# Tuning a minibinder against a Bacillaceae NUDIX hydrolase

The starting design is a helical minibinder of 94 residues, set against a NUDIX hydrolase from Bacillaceae. All structures and binding outcomes here are computed, and none is measured.

Target sequence: MKVRQAVGAIVRVGKEYILILKTKINTTEGKKVIQGEWDFIKGGVEKTDSTPCEAVLRELKEETGKDTFYVIKEYEEKISFNFPQGIAGKVGYDSQVTTMFLMEYKGDIKDWLPQDDEIGEIGIFKKEEVLRKLAHEESREYFKKHCL

Starting binder: MEEKVKEFKEKLRELLEALGLSEEEIEKYEEELAEEFKDFYKFYEENKSSQWVSYFFVWIMDKLDVDIYEEAKKNPEVKEKFDDLYRFVRGAAQ

Predicted starting complex, target first:
């Protein structure tokens, strides 16, 4: 069984939240275009990451180009899911376990542009808008449980 | 399950017709892709994750050997039917 270790960030800017619009996904055959999916900023843990915290800060920098993120907390509850048998080969993993963080962004919010070709847009949303934007049920349920 | 698979087949057929496939091709793909949808939907029921949806459409496009996003730019009917199918599949995974 091959498990992808990942990190994810629920990012606050004051009373608002940052989400990204994912427009490509990684497959074993390369990146593929998809219908856009709003989600938290997420990424895989790399060999060079000493901790999940280092991984999430690296991902935030890579995807946004910004570096004024502060960890408020590392959540105890992780997001875990399996990939269906028919697509696990395209993903390269049987399952994913994501360590989640609550983050505060303290920098300038103007000129937020995607820095990663998998992301089509970065958006800032009021708390009441987040659930309508999140594409994945597990992300919506996590936000409901921990942020409402 | 049976109602979801039936609705999937109906919407898939409309998309395949808009793409210009022959009746023989539509019957073939309809059956094949409905079985895959059924398996993925059963997986969703057991695990409550919707991460599979975008991979499912990558799978569909590979199976059909068609870039549906490019076809939708050229043909409003393809766009309409694809969006309808996508919303249905995404909604079924909620």
């Amino acid at each position: 069984m091959k498990v992808r270790q990942a990190v994810g960030a629920i990012v606050r800017v004051g009373k608002e939240y940052i989400l990204i619009l994912k427009t490509k996904i990684n497959t074993t055959e390369g990146k593929k275009v998809i219908q856009g999916e709003w989600d938290f900023i997420k990424g895989g843990v790399e060999k060079t990451d000493s901790t999940p915290c280092e991984a999430v800060l690296r991902e935030l920098k890579e995807e946004t180009g910004k570096d004024t993120f502060y960890v408020i907390k590392e959540y105890e509850e992780k997001i875990s899911f399996n990939f269906p048998q028919g697509i696990a080969g395209k993903v390269g993993y049987d399952s994913q376990v994501t360590t989640m963080f609550l983050m505060e962004y303290k920098g300038d919010i103007k000129d937020w542009l995607p820095q990663d070709d998998e992301i089509g847009e970065i958006g800032i949303f009021k708390k009441e808008e987040v659930l309508r934007k999140l594409a994945h049920e597990e992300s919506r349920e996590y936000f409901k449980k921990h942020c409402l | 399950m049976e109602e979801k698979v039936k609705e999937f087949k109906e919407k898939l057929r409309e998309l395949l017709e808009a793409l210009g496939l022959s009746e023989e091709e539509i019957e073939k793909y309809e059956e094949e892709l409905a079985e895959e949808f059924k398996d993925f939907y059963k997986f969703y029921e057991e695990n409550k994750s919707s991460q599979w949806v975008s991979y499912f459409f990558v799978w569909i496009m590979d199976k059909l050997d068609v870039d549906i996003y490019e076809e939708a730019k050229k043909n409003p009917e393809v766009k309409e039917k694809f969006d309808d199918l996508y919303r249905f599949v995404r909604g079924a995974a909620q």

The binder's second helix lays Phe40 and Phe43 against the target's Pro84 loop. The following loop and third helix meet target Phe81, His136 and Glu138, with binder Tyr55 resting among target Ile25, Ile87 and Val91. Farther along, binder Tyr69 covers target residues 33 to 35, and binder Arg90 forms a salt bridge with target Glu37.

Each mutant changes the binder and is compared with the current lead, the best design so far, which is initially the starting design.

## p.Phe40Val, p.Phe43Ser, p.Asn47Gln and p.Gln51Glu

Do these four changes hurt or help binding?

Prediction: They help, and this mutant becomes the current lead. The smaller Val40 and Ser43 retain contact only with target Pro84. Where Asn47 only grazes target Asn82, the longer Gln47 hydrogen-bonds to its backbone and lies against target Phe81. Glu51 gains a salt bridge with target Lys42 and a hydrogen bond to target Gln96, despite nearing the target's acidic Asp39 and Glu138. The new polar links may outweigh the lost packing, but no single change can take the credit.

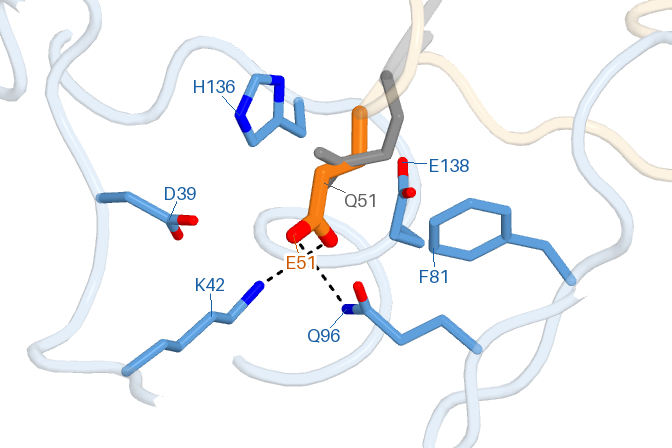
The site of p.Gln51Glu, with the old side chain gray, the new one orange and target residues, including Lys42, Gln96 and Glu138, blue. In every panel, a dashed line is a polar contact in that particular model; the text follows the consensus of the predictions, so the two can differ.

## p.Trp52Ser

What would you expect from applying p.Trp52Ser?

Prediction: Stronger binding, probably, so Ser52 joins the current lead. Tryptophan in the third helix touches target Pro84 and Ile87, whereas serine touches only Pro84. Binder Glu36 and Tyr55 now reach Ile87, and Tyr55 hydrogen-bonds to target Arg4. Removing the bulky ring may let its neighbours settle closer.

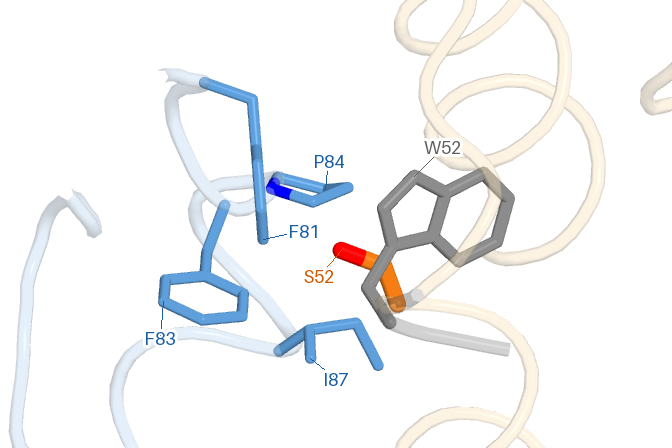
The site of p.Trp52Ser, with target Phe81, Phe83, Pro84 and Ile87.

## p.Glu51Asp

Would a p.Glu51Asp mutant beat the current lead?

Prediction: Probably not; it falls short and is set aside. Aspartate keeps the charge but is one carbon shorter. It loses the salt bridge to target Lys42 and the contact with target His136, while staying near the like-charged target Glu138. Charge without reach appears insufficient.

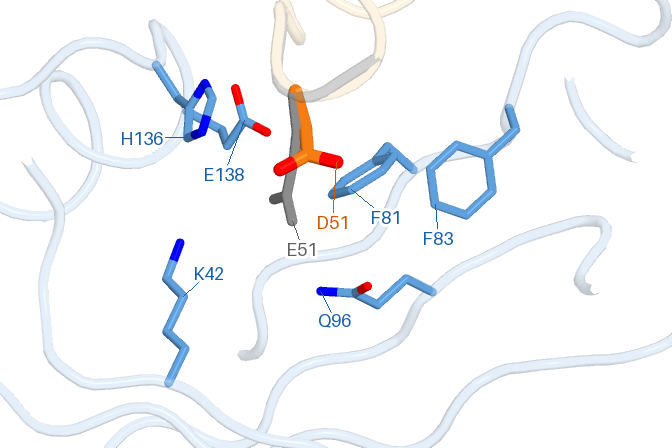
The site of p.Glu51Asp, with target Lys42, Phe81, His136 and Glu138.

## p.Glu51Trp

Would p.Glu51Trp make the binder lose grip?

Prediction: Yes, its modelled grip loosens, so Glu51 stays. Tryptophan keeps contact with target Phe81 and His136 and adds Phe83, but cannot form the salt bridge to target Lys42. Binder Tyr55 also loses its bond to target Arg4. Extra aromatic packing seems a poor trade for the charge pair.

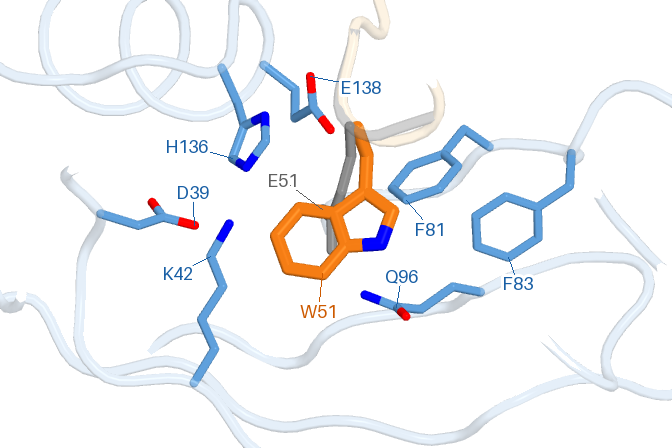
The site of p.Glu51Trp, with target Lys42, Phe81, Phe83 and His136.

## p.Glu51Gly

If the current lead acquires p.Glu51Gly, which way does binding move?

Prediction: Downward, most likely, and the change is dropped. Without a side chain, position 51 keeps only its backbone hydrogen bond to target Glu138. Any repulsion from that residue disappears, but so do the salt bridge and packing, which apparently matter more. Glycine also tends to destabilize helices.

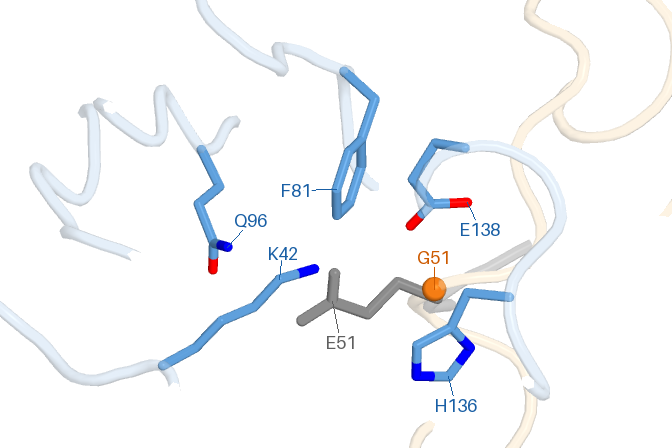
The site of p.Glu51Gly, with target Lys42, Phe81, His136 and Glu138.

## p.Tyr55Asp

Is p.Tyr55Asp a favourable change for binding?

Prediction: No, it is strongly unfavourable and is discarded. Tyrosine in the third helix hydrogen-bonds to target Arg4 and the backbone of target Asn26. Aspartate loses those bonds and the packing against target Thr27 and Phe83. It also puts a charge among the target's Ile25, Ile87 and Val91, where shedding water is probably costly.

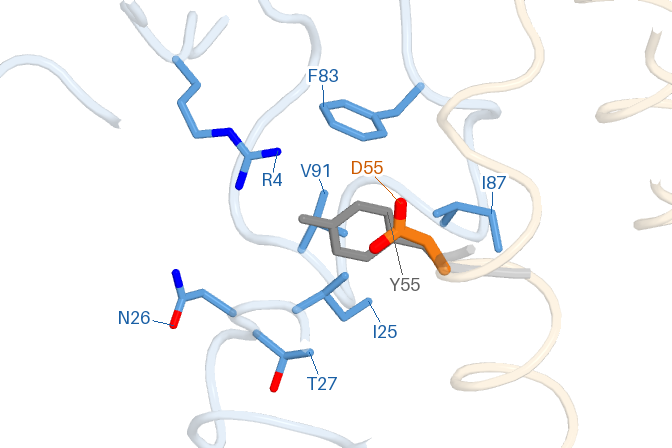
The site of p.Tyr55Asp, with target Arg4, Ile25, Asn26, Phe83, Ile87 and Val91.

## p.Gln47Ile

Does p.Gln47Ile hurt or help binding?

Prediction: It hurts badly, so Gln47 remains. Isoleucine still lies against target Phe81 and Asn82, but has no amide to hydrogen-bond with the Asn82 backbone. That bond may hold this end of the second helix in place, since binder Glu36 and Ser43 also lose packing contacts.

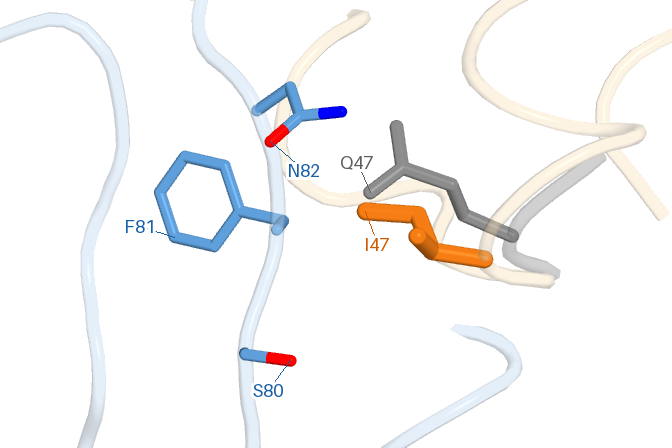
The site of p.Gln47Ile, with target Ser80, Phe81 and Asn82.

## p.Glu51Asn

What would you expect from p.Glu51Asn?

Prediction: Weaker binding, likely, and the current lead stands. Short, neutral asparagine avoids the like charge of target Glu138 and still touches target Phe81, but gives up target Lys42 and His136. Together with the aspartate mutant, this suggests that the site wants both length and negative charge.

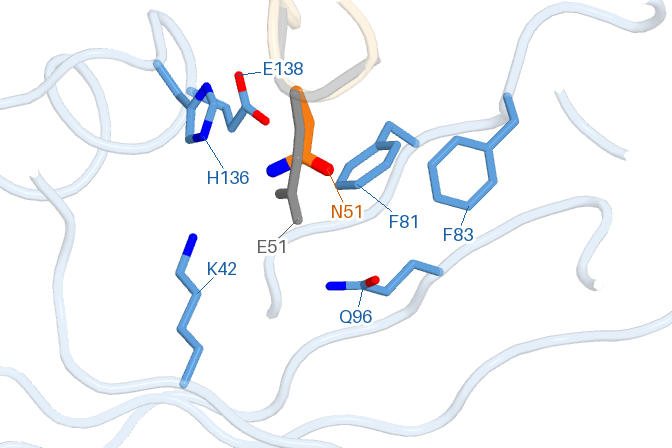
The site of p.Glu51Asn, with target Lys42, Phe81, His136 and Glu138.

## p.Ser49Thr

Would a p.Ser49Thr mutant outdo the current lead?

Prediction: Most likely, yes, and Thr49 is carried forward. This loop residue stays against target Phe81 and trades serine's hydrogen bond to target Glu138 for packing against it. Binder Glu51 regains its bond to target Gln96, though binder Tyr55 loses its bond to target Asn26. The added methyl group may improve the fit, but these mixed shifts do not settle the cause.

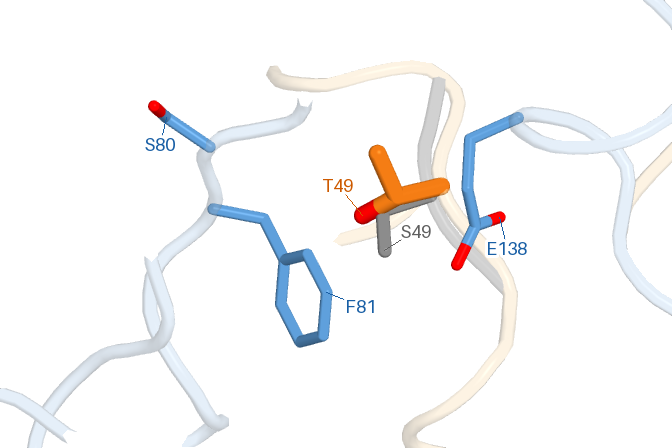
The site of p.Ser49Thr, with target Ser80, Phe81 and Glu138.

## p.Glu36Leu, p.Glu51Met, p.Arg90Lys and p.Ala93Lys

Would this mutant lose grip on the target?

Prediction: Yes, its computed grip loosens greatly, and none of the changes is kept. Leu36 preserves contact with target Gly86 and Ile87, and Lys93 adds a salt bridge to target Glu137. However, Met51 loses target Lys42, Gln96 and His136, while binder Lys90 loses arginine's links to target Glu37 and His136. Either set of losses could contribute.

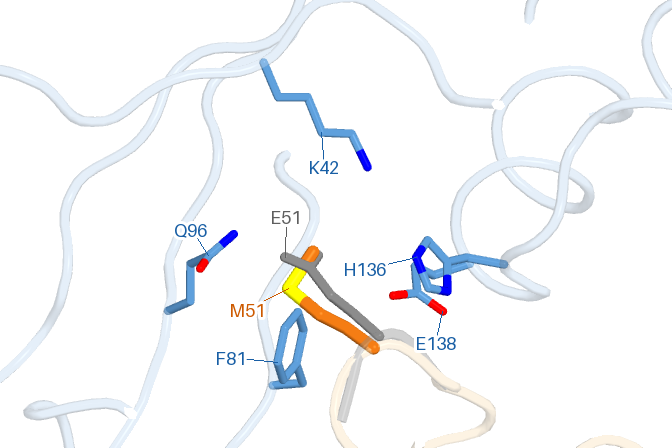
The site of p.Glu51Met, with target Lys42, Phe81, Gln96, His136 and Glu138.

## p.Thr49Ile, p.Glu51Ile, p.Ser52Asn and p.Asp83Glu

With these changes in the current lead, which way does binding move?

Prediction: Sharply downward, most likely, so all are dropped. Ile49 and Asn52 touch the same target residues as their predecessors. Nonpolar Ile51 cannot bond to target Lys42 or Gln96, and Glu83, in the fifth helix, loses aspartate's hydrogen bond to target Gln35. Lost polar links are a plausible cause, though no change is isolated.

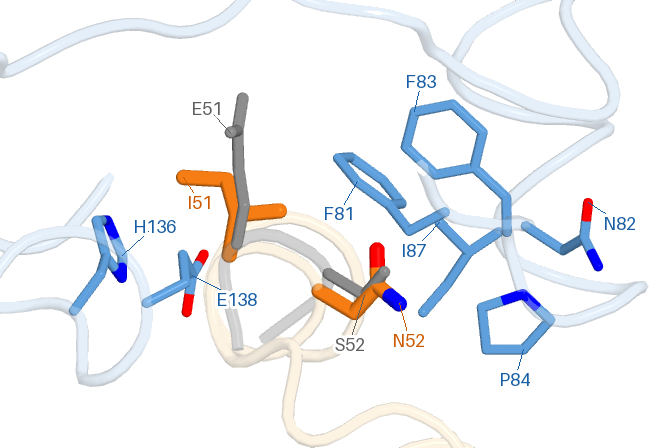
The sites of p.Glu51Ile and p.Ser52Asn, with target Phe81, Pro84, His136 and Glu138.

## p.Asp39Glu

Is p.Asp39Glu favourable for binding?

Prediction: It is about neutral, and the current lead keeps Asp39. Either acid at this position in the binder's second helix only brushes target Pro84, so the extra length seems to find no useful partner.

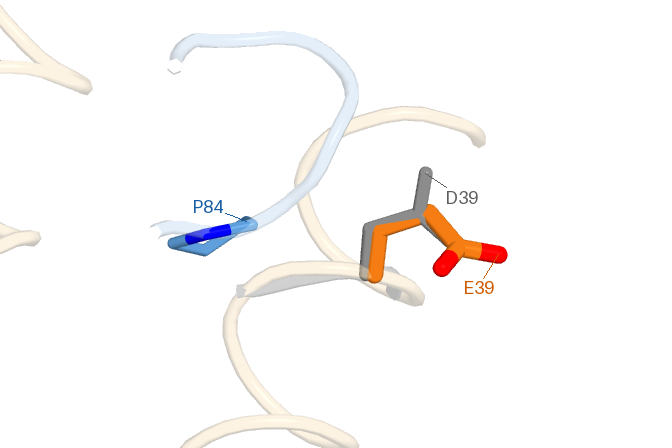
The site of p.Asp39Glu, with target Pro84.

## p.Gln47Leu

Does p.Gln47Leu hurt or help binding?

Prediction: It hurts considerably and is not adopted. Leucine touches target Phe81 but loses target Asn82 altogether, and binder Glu51 loses its bond to target Gln96. Both leucine and isoleucine lack glutamine's hydrogen bond to the target backbone, strengthening the inference that the amide matters.

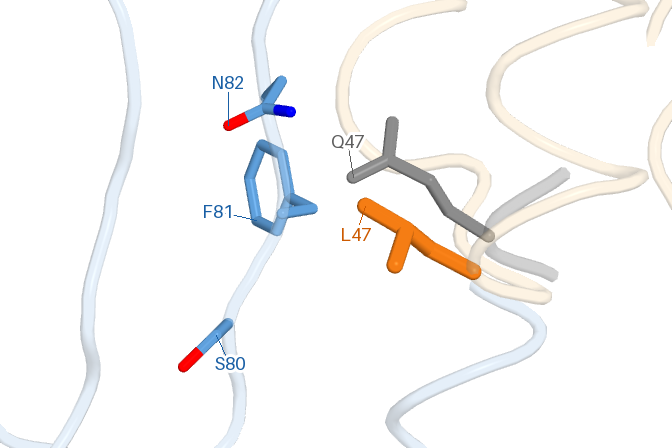
The site of p.Gln47Leu, with target Ser80, Phe81 and Asn82.

## p.Glu36Phe, p.Thr49Gln, p.Glu51Asp and p.Tyr55Met

What would you expect from these changes together?

Prediction: Much weaker binding, likely, so the mutant is set aside. Phe36 and Gln49 keep the old contacts. Met55 nestles into the target's hydrophobic patch but loses target Phe83 and the hydrogen bond to target Arg4. Asp51 again misses target Lys42. That change is already predicted to hurt alone in an earlier lead, while the others' shares are unknown.

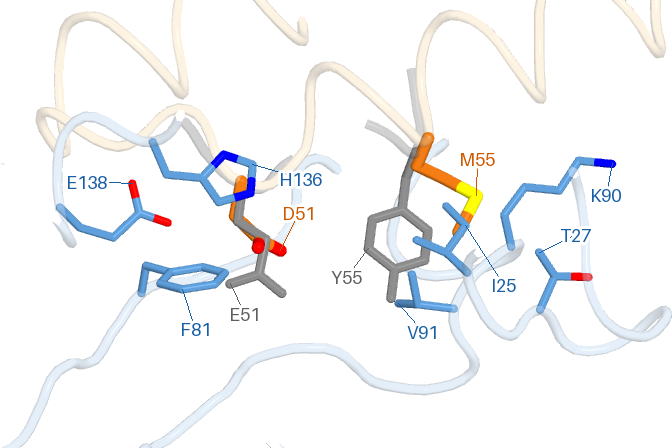
The sites of p.Tyr55Met and p.Glu51Asp, with target Ile25, Phe81, Val91 and Glu138.

## p.Ile68Ala

Would a p.Ile68Ala mutant beat the current lead?

Prediction: Probably not; it falls short, and Ile68 stays. Neither side chain makes lasting contact with the target, so direct contacts cannot explain this. Neighbouring binder Tyr69 does lose its hydrogen bond to the backbone of target Gln35, hinting that isoleucine helps position the fourth helix.

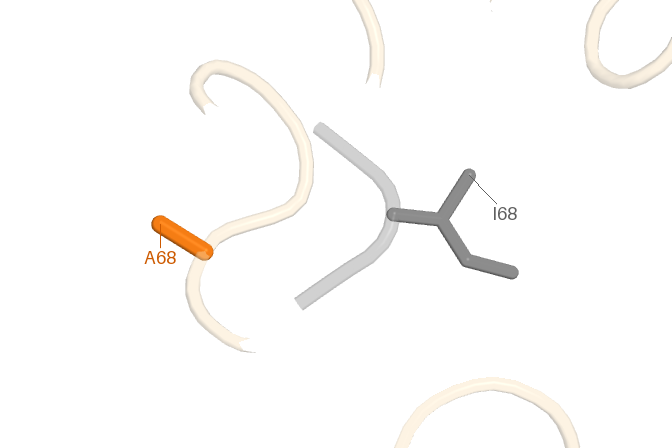
The site of p.Ile68Ala, with the old binder laid onto the new pose and no target residue near enough to draw.

## p.Lys42Glu, p.Thr49Asn, p.Ser52Ile and p.Tyr69Ser

Would these changes cost the binder grip?

Prediction: Yes, its modelled grip loosens markedly, and the current lead stands. Binder position 42 has no stable target contact either way. Asn49 adds a hydrogen bond to target Glu138, and Ile52 adds packing on target Phe81 and Phe83. Ser69, however, loses all of tyrosine's hold on target Val33, Ile34 and Gln35. That loss is a suspect, as is renewed bulk at position 52, but their effects cannot be separated.

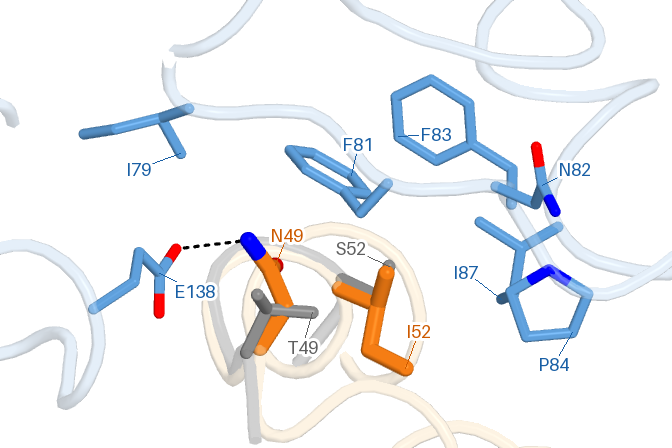
The sites of p.Ser52Ile and p.Thr49Asn, with target Phe81, Phe83, Pro84 and Glu138.

## p.Asp39Asn, p.Glu51Ala, p.Phe82Leu and p.Tyr86Leu

If the current lead acquires these changes, where does binding go?

Prediction: Far downward, most likely, and none is retained. Binder positions 39 and 82 make little target contact before or after. Ala51 loses the links to target Lys42 and Gln96, and Leu86 lacks the hydroxyl that bonds to target Glu37. Binder Arg90 also loses its hydrogen bonds to target Ala135 and His136, so the damage may be spread across both regions.

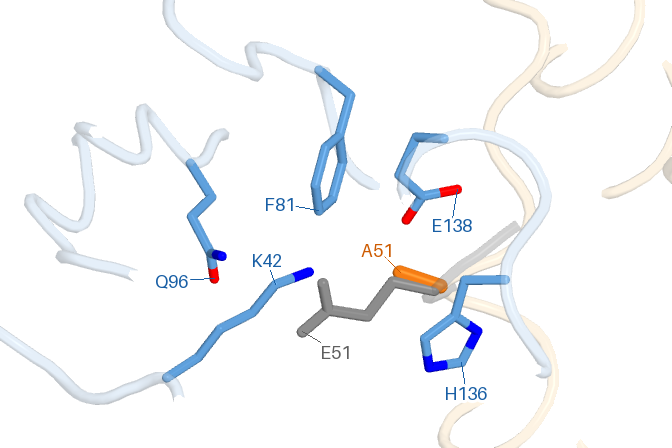
The site of p.Glu51Ala, with target Lys42, Phe81, Gln96, His136 and Glu138.

## p.Trp59Tyr

Is p.Trp59Tyr a favourable change?

Prediction: It is neither favourable nor harmful, roughly, and Trp59 stays. Both rings rest against target Ile87 from the third helix, suggesting that either aromatic residue can do this job.

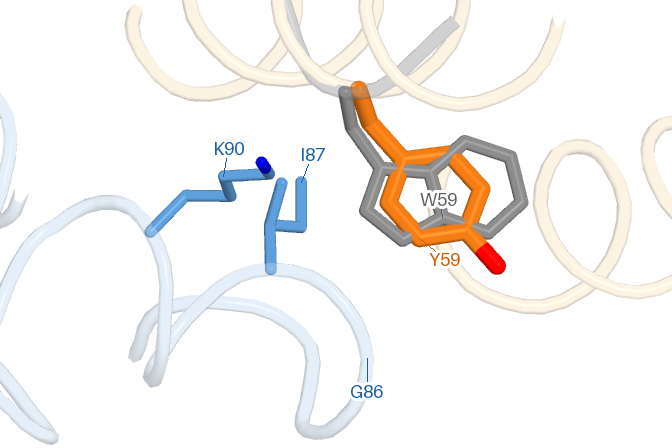
The site of p.Trp59Tyr, with target Gly86, Ile87 and Lys90.

## The resulting design

The best design carries p.Phe40Val, p.Phe43Ser, p.Asn47Gln, p.Ser49Thr, p.Gln51Glu and p.Trp52Ser. It is predicted to bind far better than the start, and its interface is modelled with confidence.

Final binder: MEEKVKEFKEKLRELLEALGLSEEEIEKYEEELAEEFKDVYKSYEEQKTSESVSYFFVWIMDKLDVDIYEEAKKNPEVKEKFDDLYRFVRGAAQ

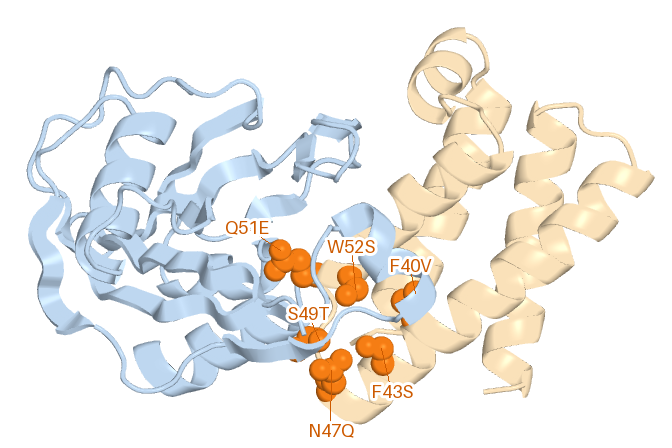
The whole final complex, with the target pale blue, the binder pale orange and the side chains that differ from the start as orange spheres.

## What this target wants

The predictions favor well-placed polar groups alongside hydrophobic packing. Binder position 47 prefers glutamine, whose amide reaches the backbone of target Asn82. Position 51 prefers glutamate, long enough to pair with target Lys42 while lying against target Phe81 and His136. Position 55 suits tyrosine, with its ring on the patch around target Ile25, Phe83 and Val91 and its hydroxyl toward target Arg4.

Nearby, the predictions favor threonine over serine at binder position 49, and small serine over tryptophan at 52. Binder Tyr69, Asp83, Tyr86 and Arg90 hold the target's stretch from Val33 to Glu37 and look worth keeping, although they are changed only in combinations. Positions 39 and 59 tolerate the conservative swaps tried.

The predictions argue against aliphatic replacements for binder Gln47, shortening or neutralizing Glu51, burying an acid at 55, and trimming Ile68 merely because it does not touch the target.